Designing a minibinder against a Rhodocyclales histidine phosphatase

How does a small helical protein hold on to a surface made mostly of loops, where positive and negative side chains lie among prolines, leucines and exposed backbone? Burying a charged or polar group costs it its water, so a binder must offer suitable partners while also fitting the nonpolar patches. That is the problem posed by this site on a histidine phosphatase family protein from Rhodocyclales.

Target sequence: MNLILWRHAEAIDLGTPVTPGCKRDLERKLTDRGLIQAADTARWLRKHVKRDYRVICSPALRALQTAKAFSDTPEIIEALCPLADASHVLGAINWPQGKDVIVVGHQPWIGRIASLLLSGHEQDWSVKKSSIWWLSHRLRKQESHEKAQTVLRLVLPPDLIG

Starting binder, 85 residues: MKKKELKLYEEIVKEYKKLKKENPDDDNLEDYAYLLDELLTNAGEAKENGKKPDEKDKKKILDLAKFLDDRTEKLSKEFIKEVFQ

Computed backbone of the complex, before any changes:
Amino acid sequence: MNLILWRHAEAIDLGTPVTPGCKRDLERKLTDRGLIQAADTARWLRKHVKRDYRVICSPALRALQTAKAFSDTPEIIEALCPLADASHVLGAINWPQGKDVIVVGHQPWIGRIASLLLSGHEQDWSVKKSSIWWLSHRLRKQESHEKAQTVLRLVLPPDLIG
Amino acid sequence: MKKKELKLYEEIVKEYKKLKKENPDDDNLEDYAYLLDELLTNAGEAKENGKKPDEKDKKKILDLAKFLDDRTEKLSKEFIKEVFQ
């Protein structure tokens, strides 16, 4: 299984926290710079990623807008919400037996998925906005056993693309 | 929110403003602050309405507060004591 983790691009800041009960976080849209970041990452993905990848995103507007730079019809998955747990997201994508997938989502769970899969421990790894982490699950033969292995193919921030 | 919880919440907001001012290039501050704000305000609203806050949110509050800084974590622990019983 191949997994591309894509953190949403730069989003607007609505200022200080708002009156209780307001849903303003999920409504935060991309900035003009965020739109450029997402477009640059999407352009790179179209050159290097086959079209048969499933494209899924968080219900947050900033994640949907990021995903729409690459796919006209990204699938919105509630399990990818900003407050999701890394283990719950992995379950939602059926890691490691699922389809090849691009996941547009959030910190901290993107960095926690990356660290869990690469090191065996959930850690708060840094992931920049609109960057991608491309991971592959494979079976490696060793002597008398097959060993599951996760390989990091690349990390790409958008400012190195454009 | 009651007077004591509101003071702790306002101090958390003040600490966030300081962190953002001092760390303008930190990509995580606003995203984590919005998540922490949602959890704190939801918990405060539940208590004000005579309901028990969601116990699963305690761990999330502390995890997000620890990401921000040590002072926010201390303030959030005091907030939890006032709001979660």

Every structure and verdict here comes from computational prediction, and no affinity has been measured. All substitutions are in the binder. Each candidate is built on the running best, initially the starting design, and compared with it.

1. Q: Is this binder improved by changing tyrosine 34 to asparagine? A: It appears not; predicted binding worsens greatly. Tyr34, on helix 2, hydrogen-bonds to the target's Asp13 and the backbone of its Leu14 and Gly15, and packs against its Leu14, Asp25 and Arg28. The variant has no reliably modelled placement. Asparagine can form hydrogen bonds, but probably lacks the reach and broad ring this spot needs.

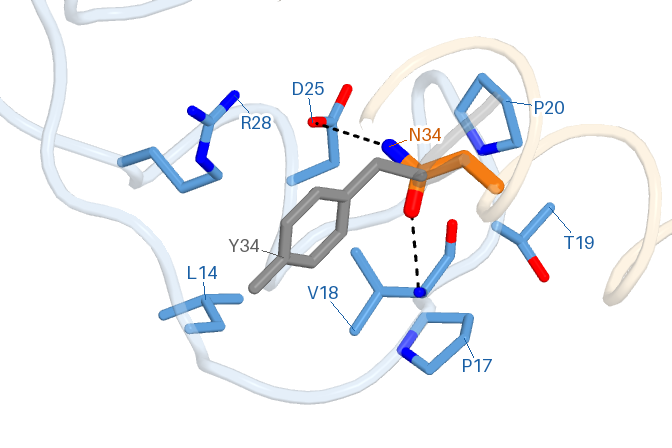
Tyrosine 34 to asparagine near the target's Leu14, Asp25 and Arg28, with the old side chain gray, the new one orange and target residues blue. The close-ups each come from a single predicted structure, whose polar contacts are dashed; the text follows the consensus of the predictions, so the two can differ.

2. Q: Would changing lysine 20 to histidine and leucine 39 to methionine hurt the binder's grip? A: Yes, predicted binding weakens sharply. Lys20, on helix 1, forms a salt bridge with the target's Asp13, while Leu39, on helix 2, rests on the target's Leu83. Histidine is shorter than lysine and mostly uncharged, and methionine is more flexible than leucine. Either could explain why the model cannot settle on a complex.

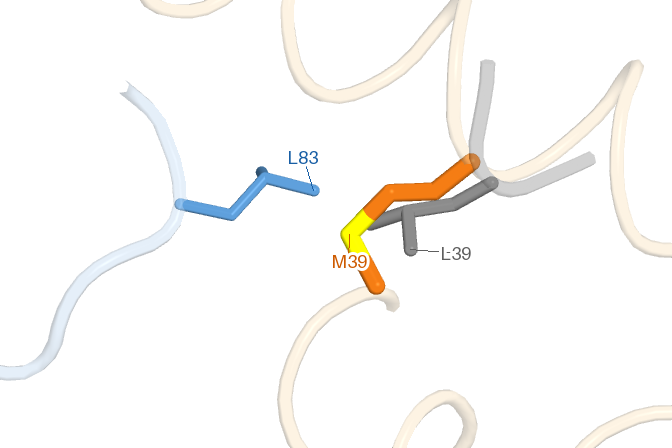
Leucine 39 to methionine beside the target's Leu83.

3. Q: Does the variant with tyrosine 32 to histidine and glutamate 45 to threonine gain or lose affinity? A: It loses a great deal of predicted affinity. On helix 2, Tyr32 packs against the target's Gln107, whereas Glu45 only grazes the target's Gly21. The smaller, more polar ring at 32 is the likelier cause, but the changes come together and the new docking is uncertain.

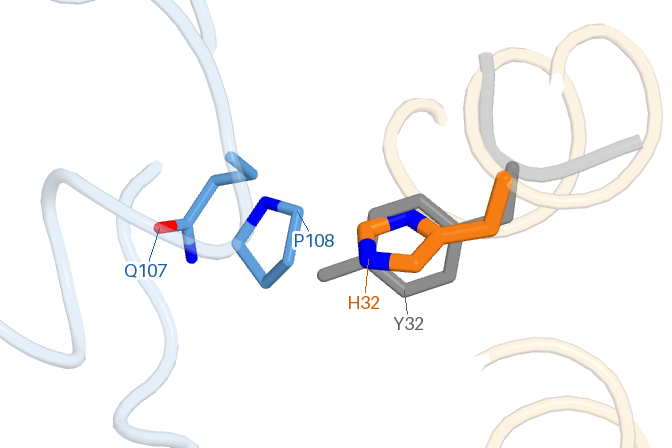
Tyrosine 32 to histidine, overlaid on the earlier pose, near the target's Gln107 and Pro108.

4. Q: Would the lysine 20 to tyrosine variant bind more weakly than the running best, or more strongly? A: Much more weakly, the prediction says. Tyrosine has no positive charge to offer the target's Asp13, and no convincing bound arrangement emerges. This substitution stands alone, so it suggests that the salt bridge matters, although a bulky ring may also fit badly.

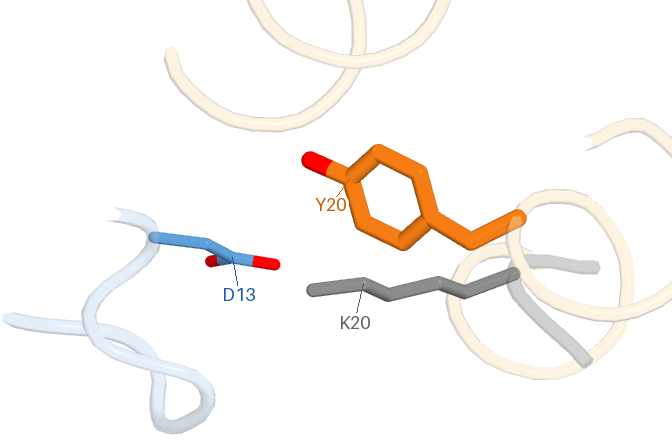
Lysine 20 to tyrosine beside the target's Asp13.

5. Q: Is tyrosine 32 to threonine with phenylalanine 67 to glutamate an upgrade for binding? A: No, it is a large predicted downgrade. Tyr32 lies against the target's Gln107, and Phe67, on helix 3, against its Pro108 and Asp124. Both rings go, and the model loses confidence in the docking. Threonine offers less surface, and glutamate could be repelled by that aspartate, but their effects cannot be separated.

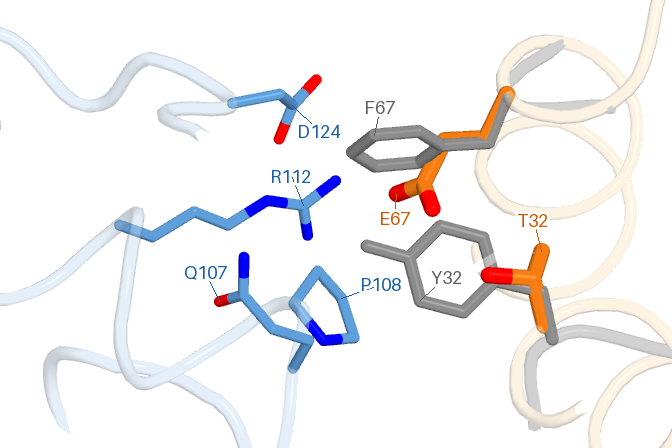
Tyrosine 32 to threonine and phenylalanine 67 to glutamate, overlaid on the earlier pose, near the target's Gln107, Pro108 and Asp124.

6. Q: Is the binder improved by aspartate 31 to glutamate and tyrosine 32 to leucine? A: It appears not; modelled binding is far worse. Asp31, on helix 2, makes salt bridges with the target's Arg7, Arg28 and Lys129 and a hydrogen bond with its His8. The variant's position is unresolved. Glutamate keeps the charge, but its extra carbon may push it out of register with that cluster. Losing the Tyr32 ring from the target's Gln107 could also be responsible.

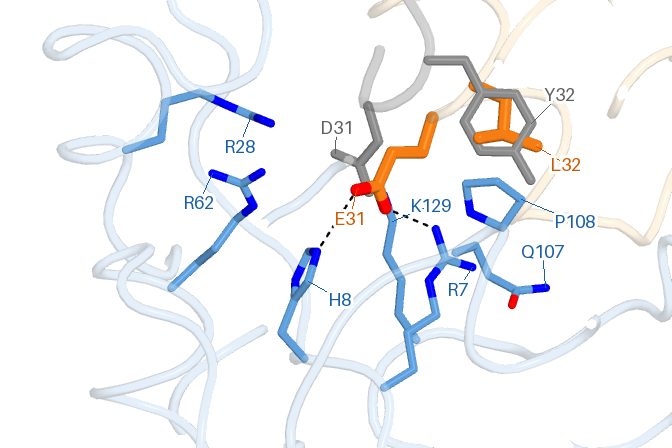
Aspartate 31 to glutamate and tyrosine 32 to leucine among the target's Arg7, His8, Arg28, Gln107 and Lys129.

7. Q: Would glutamate 38 to threonine with leucine 39 to phenylalanine hurt the grip? A: Yes, it is expected to weaken binding severely. Glu38, on helix 2, sits near the target's like-charged Asp25, so removing its charge looks helpful, yet no dependable complex results. Threonine suits helices poorly, and phenylalanine may be too large for Leu39's place against the target's Leu83.

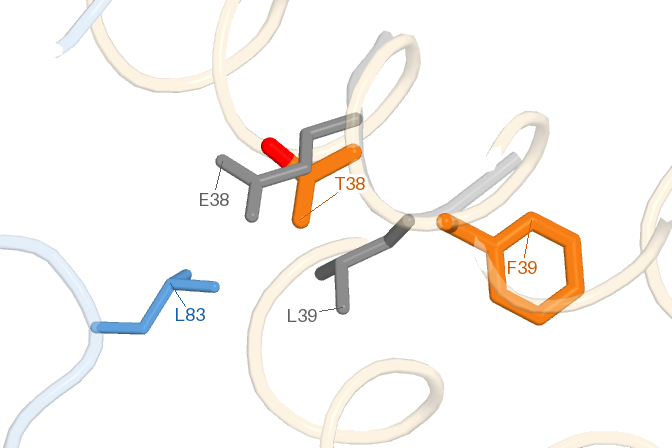
Glutamate 38 to threonine and leucine 39 to phenylalanine, overlaid on the earlier pose, beside the target's Leu83.

8. Q: Does the variant with threonine 41 to leucine and phenylalanine 67 to tyrosine gain or lose affinity? A: It loses heavily in the prediction. Thr41, on helix 2, has no consistent target contact at this stage, and tyrosine adds just a hydroxyl to the ring that meets the target's Pro108 and Asp124. The variant cannot be placed with confidence, and the old contacts do not explain so large a drop.

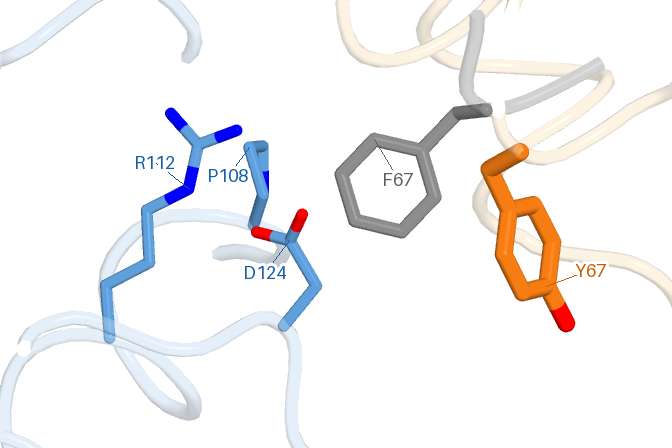
Phenylalanine 67 to tyrosine, overlaid on the earlier pose, near the target's Pro108, Arg112 and Asp124.

9. Q: Would valine 13 to phenylalanine with asparagine 28 to aspartate bind more weakly or more strongly? A: More strongly, by the prediction. On helix 1, Val13 only brushes the target's Thr16, whereas Phe13 packs against it. On helix 2, Asn28's hydrogen bond to the target's Arg7 becomes a salt bridge from Asp28. The binder's Met1 and Tyr16 also gain packing on the target's Pro20 and Thr16 respectively, while its Phe67 loses the target's Pro108. Added surface and better charge pairing may both help. Both substitutions are carried forward.

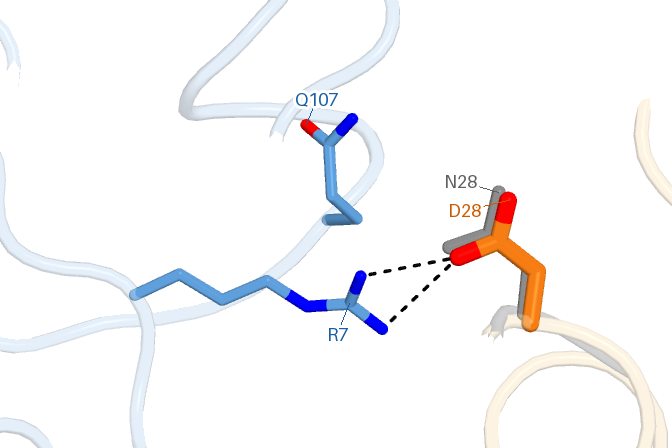
Asparagine 28 to aspartate near the target's Arg7 and Gln107.

10. Q: Is methionine 1 to valine with leucine 6 to histidine an upgrade? A: No, it is a predicted downgrade. Met1, at the chain's start, and Leu6, on helix 1, both pack on the target's Pro20. Neither replacement keeps a stable target contact. The proline ring seems to favor nonpolar partners long enough to reach it.

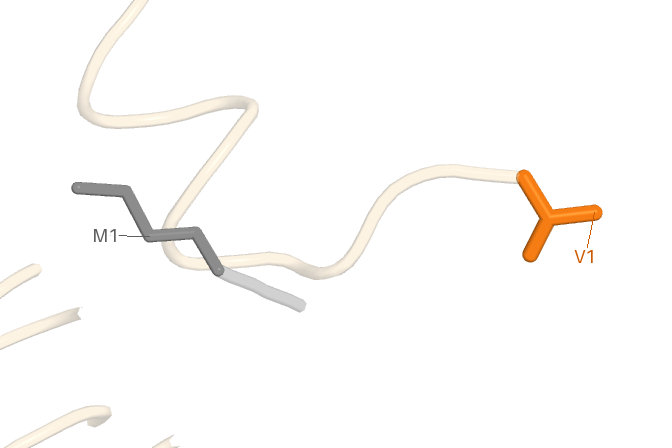
Methionine 1 to valine, with the old binder overlaid on the new pose and no target residue close enough to draw.

11. Q: Is the binder improved by leucine 35 to isoleucine and leucine 39 to phenylalanine? A: It appears not; predicted binding falls steeply. On helix 2, Leu35 covers the target's Pro82 and Leu83, and Leu39 shares that Leu83. Both replacements are hydrophobic, yet the model finds no trustworthy fit. Shape probably matters here: isoleucine branches nearer the backbone, and phenylalanine is bulkier.

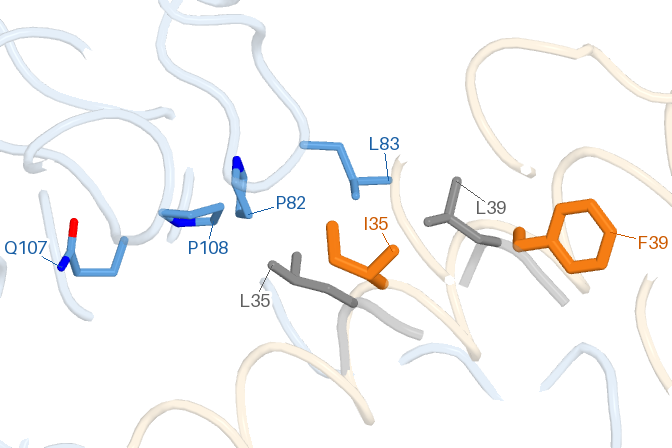
Leucine 35 to isoleucine and leucine 39 to phenylalanine, overlaid on the earlier pose, near the target's Pro82 and Leu83.

12. Q: Would lysine 17 to glutamate hurt the grip? A: No, it is predicted to improve it. Lys17, on helix 1, has no lasting target contact. Glu17 hydrogen-bonds to the target's Thr16 and packs against it, and the binder's Tyr9 gains packing on the target's Thr19. A carboxylate readily accepts a hydrogen bond, which may help seat helix 1 along this loop. The gain belongs to this single substitution, and it joins the running best.

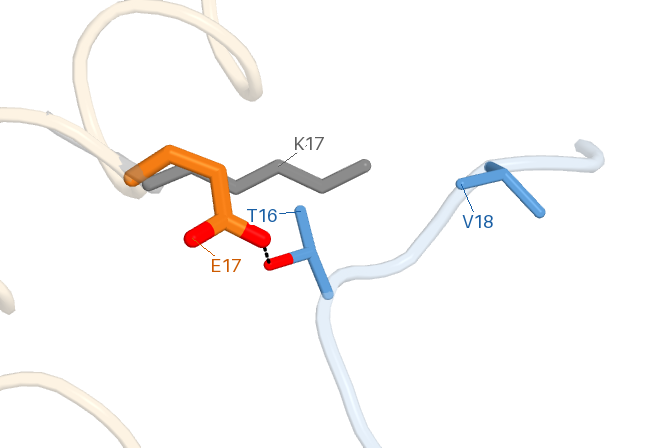
Lysine 17 to glutamate near the target's Thr16 and Val18.

13. Q: Does the variant with aspartate 27 to tryptophan and glutamate 30 to arginine gain or lose affinity? A: Its computed affinity drops sharply. Asp27, in the loop before helix 2, makes backbone hydrogen bonds with the target's Arg7 and Lys129. Glu30, on that helix, forms salt bridges with the target's Arg28 and Lys129 but lies against its like-charged Asp13. The new complex is poorly defined. Tryptophan may crowd the loop, and arginine would bring positive charge to an already basic cluster.

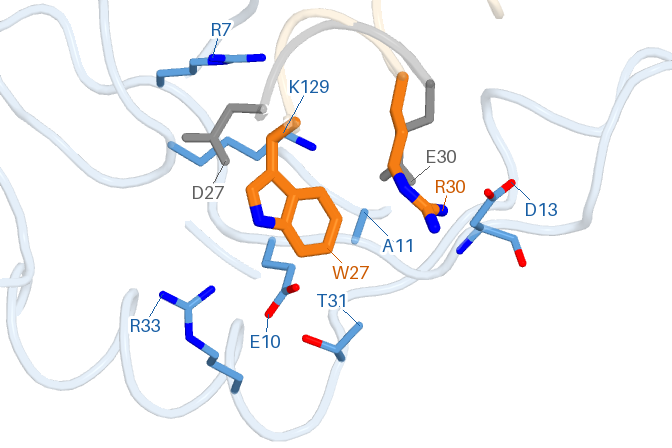
Aspartate 27 to tryptophan and glutamate 30 to arginine, overlaid on the earlier pose, near the target's Arg7, Asp13 and Lys129.

14. Q: Would lysine 20 to phenylalanine with leucine 35 to isoleucine bind more weakly or more strongly? A: Far more weakly, most likely, as no credible docking is predicted. Phenylalanine cannot replace Lys20's salt bridge to the target's Asp13, which fits the earlier results with histidine and tyrosine. Isoleucine may also disturb packing on the target's Pro82 and Leu83, though it is never tested alone.

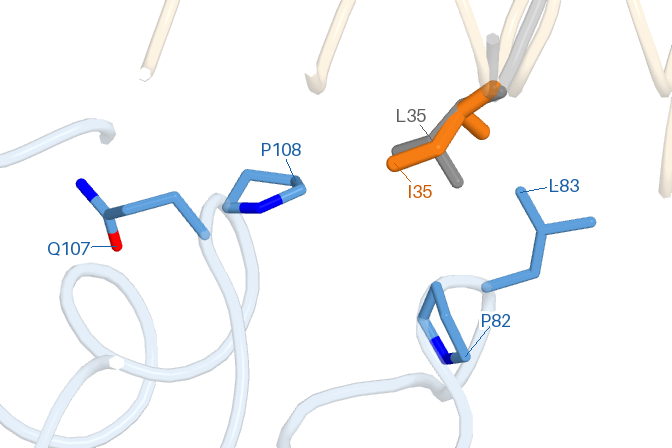
Leucine 35 to isoleucine, overlaid on the earlier pose, near the target's Pro82 and Leu83.

15. Q: Is phenylalanine 67 to leucine with glutamine 85 to glycine an upgrade? A: No, it is a major downgrade in the model, leaving the binder's placement in doubt. In the running best, Phe67 again meets the target's Pro108 and Asp124, while Gln85, at the chain's end, has no regular partner. That makes the lost ring the more plausible cause, without isolating it.

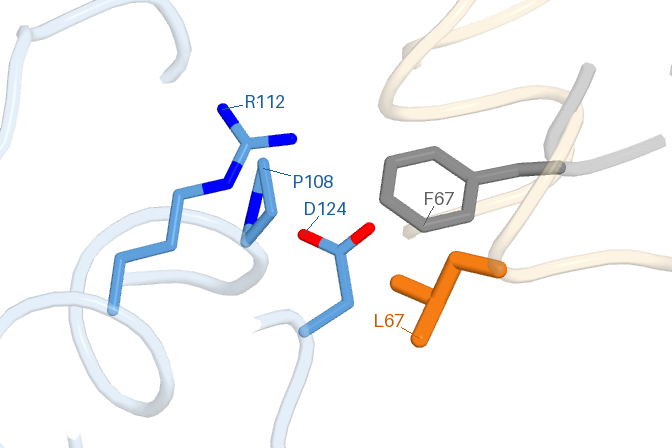
Phenylalanine 67 to leucine near the target's Pro108, Arg112 and Asp124.

16. Q: Is the binder improved by glutamate 30 to glutamine and threonine 72 to isoleucine? A: It appears so; predicted binding strengthens. Gln30 gives up Glu30's salt bridges to the target's Arg28 and Lys129, but hydrogen-bonds to that arginine and still packs on the target's Asp13, now without a competing negative charge. Elsewhere, the binder's Tyr16 and Tyr34 pick up packing on the target's Pro17 and Leu14 respectively, while its Asp27 nears the target's like-charged Glu10. Relieved repulsion is a reasonable explanation, but position 72, on helix 4, could contribute indirectly despite having no steady target contact in either form. Both substitutions are kept.

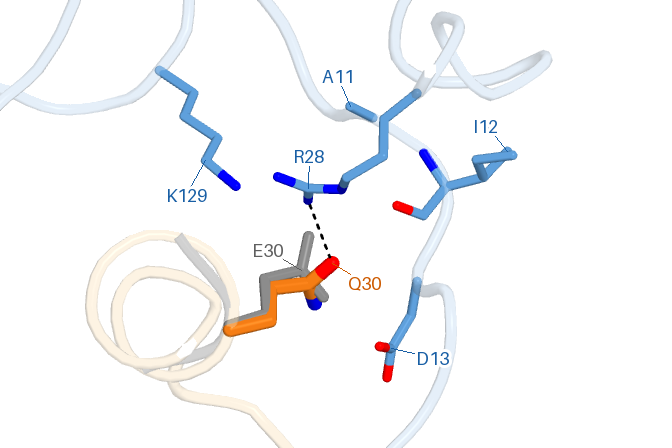
Glutamate 30 to glutamine near the target's Asp13, Arg28 and Lys129.

17. Q: Would leucine 19 to glutamine with threonine 41 to serine hurt the grip? A: No, predicted binding holds about steady. Position 19, on helix 1, has no persistent target contact either way. Thr41 by now packs on the target's Pro20 and hydrogen-bonds to the backbone of its Gly21. Serine does both, suggesting that the methyl group is dispensable. The binder's Gln30 gains a hydrogen bond to the target's Asp13, and its Asp27 no longer lies near the target's Glu10, without a clear net benefit. The running best stays.

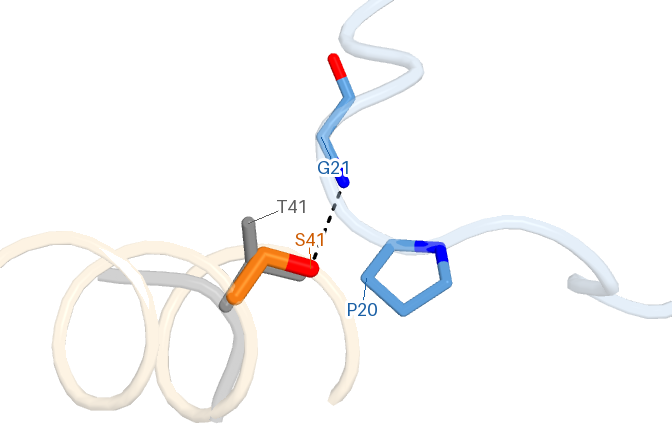
Threonine 41 to serine beside the target's Pro20 and Gly21.

The best design overall is candidate 16, whose interface is confidently modelled and whose predicted binding is far better than the start's. It carries valine 13 to phenylalanine, lysine 17 to glutamate, asparagine 28 to aspartate, glutamate 30 to glutamine and threonine 72 to isoleucine.

Final sequence: MKKKELKLYEEIFKEYEKLKKENPDDDDLQDYAYLLDELLTNAGEAKENGKKPDEKDKKKILDLAKFLDDRIEKLSKEFIKEVFQ

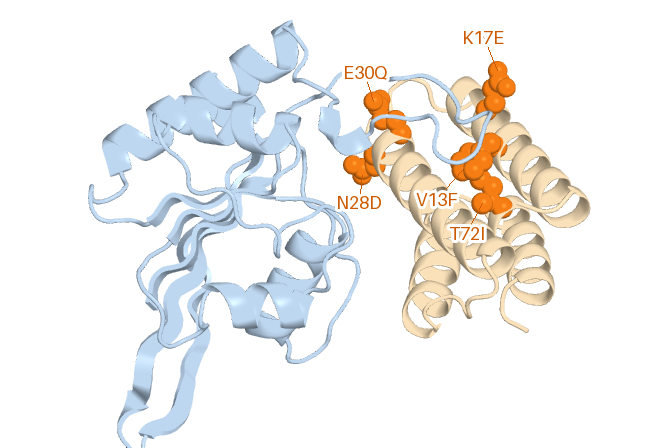
The whole final complex, with the target pale blue, the binder pale orange and side chains that differ from the start as orange spheres.

So what does this target want? The predictions favor a binder centered on helix 2, with Asp31 facing the target's Arg7, His8, Arg28 and Lys129, and Asp28 also pairing with that Arg7. Around the target's Asp13, they favor positive Lys20, neutral Gln30 and Tyr34, which supplies both packing and hydrogen bonds. The binder's Leu35 and Leu39 cover the target's Pro82 and Leu83 patch, and its Tyr32 meets the target's Gln107 and Pro108. On helix 3, Lys60 and Asp63 pair with the target's Asp85 and Arg112.

Along the target's loop from Thr16 to Gly21, the predictions favor nonpolar or aromatic side chains at binder positions 1, 6, 9, 13 and 16, and a small hydroxyl-bearing one at 41. Glu17 and Phe67 also look worth keeping, although neither shows a steady contact in the final model.

The predictions argue against shrinking Tyr34 or trading Lys20 for an uncharged ring. With less certainty, because the substitutions come in pairs, they also disfavor lengthening Asp31, placing bulk at 27 or positive charge at 30, reshaping Leu35 or Leu39, and replacing Tyr32. At this site, keeping a side chain's chemical class may not be enough, since its length and shape appear to count too.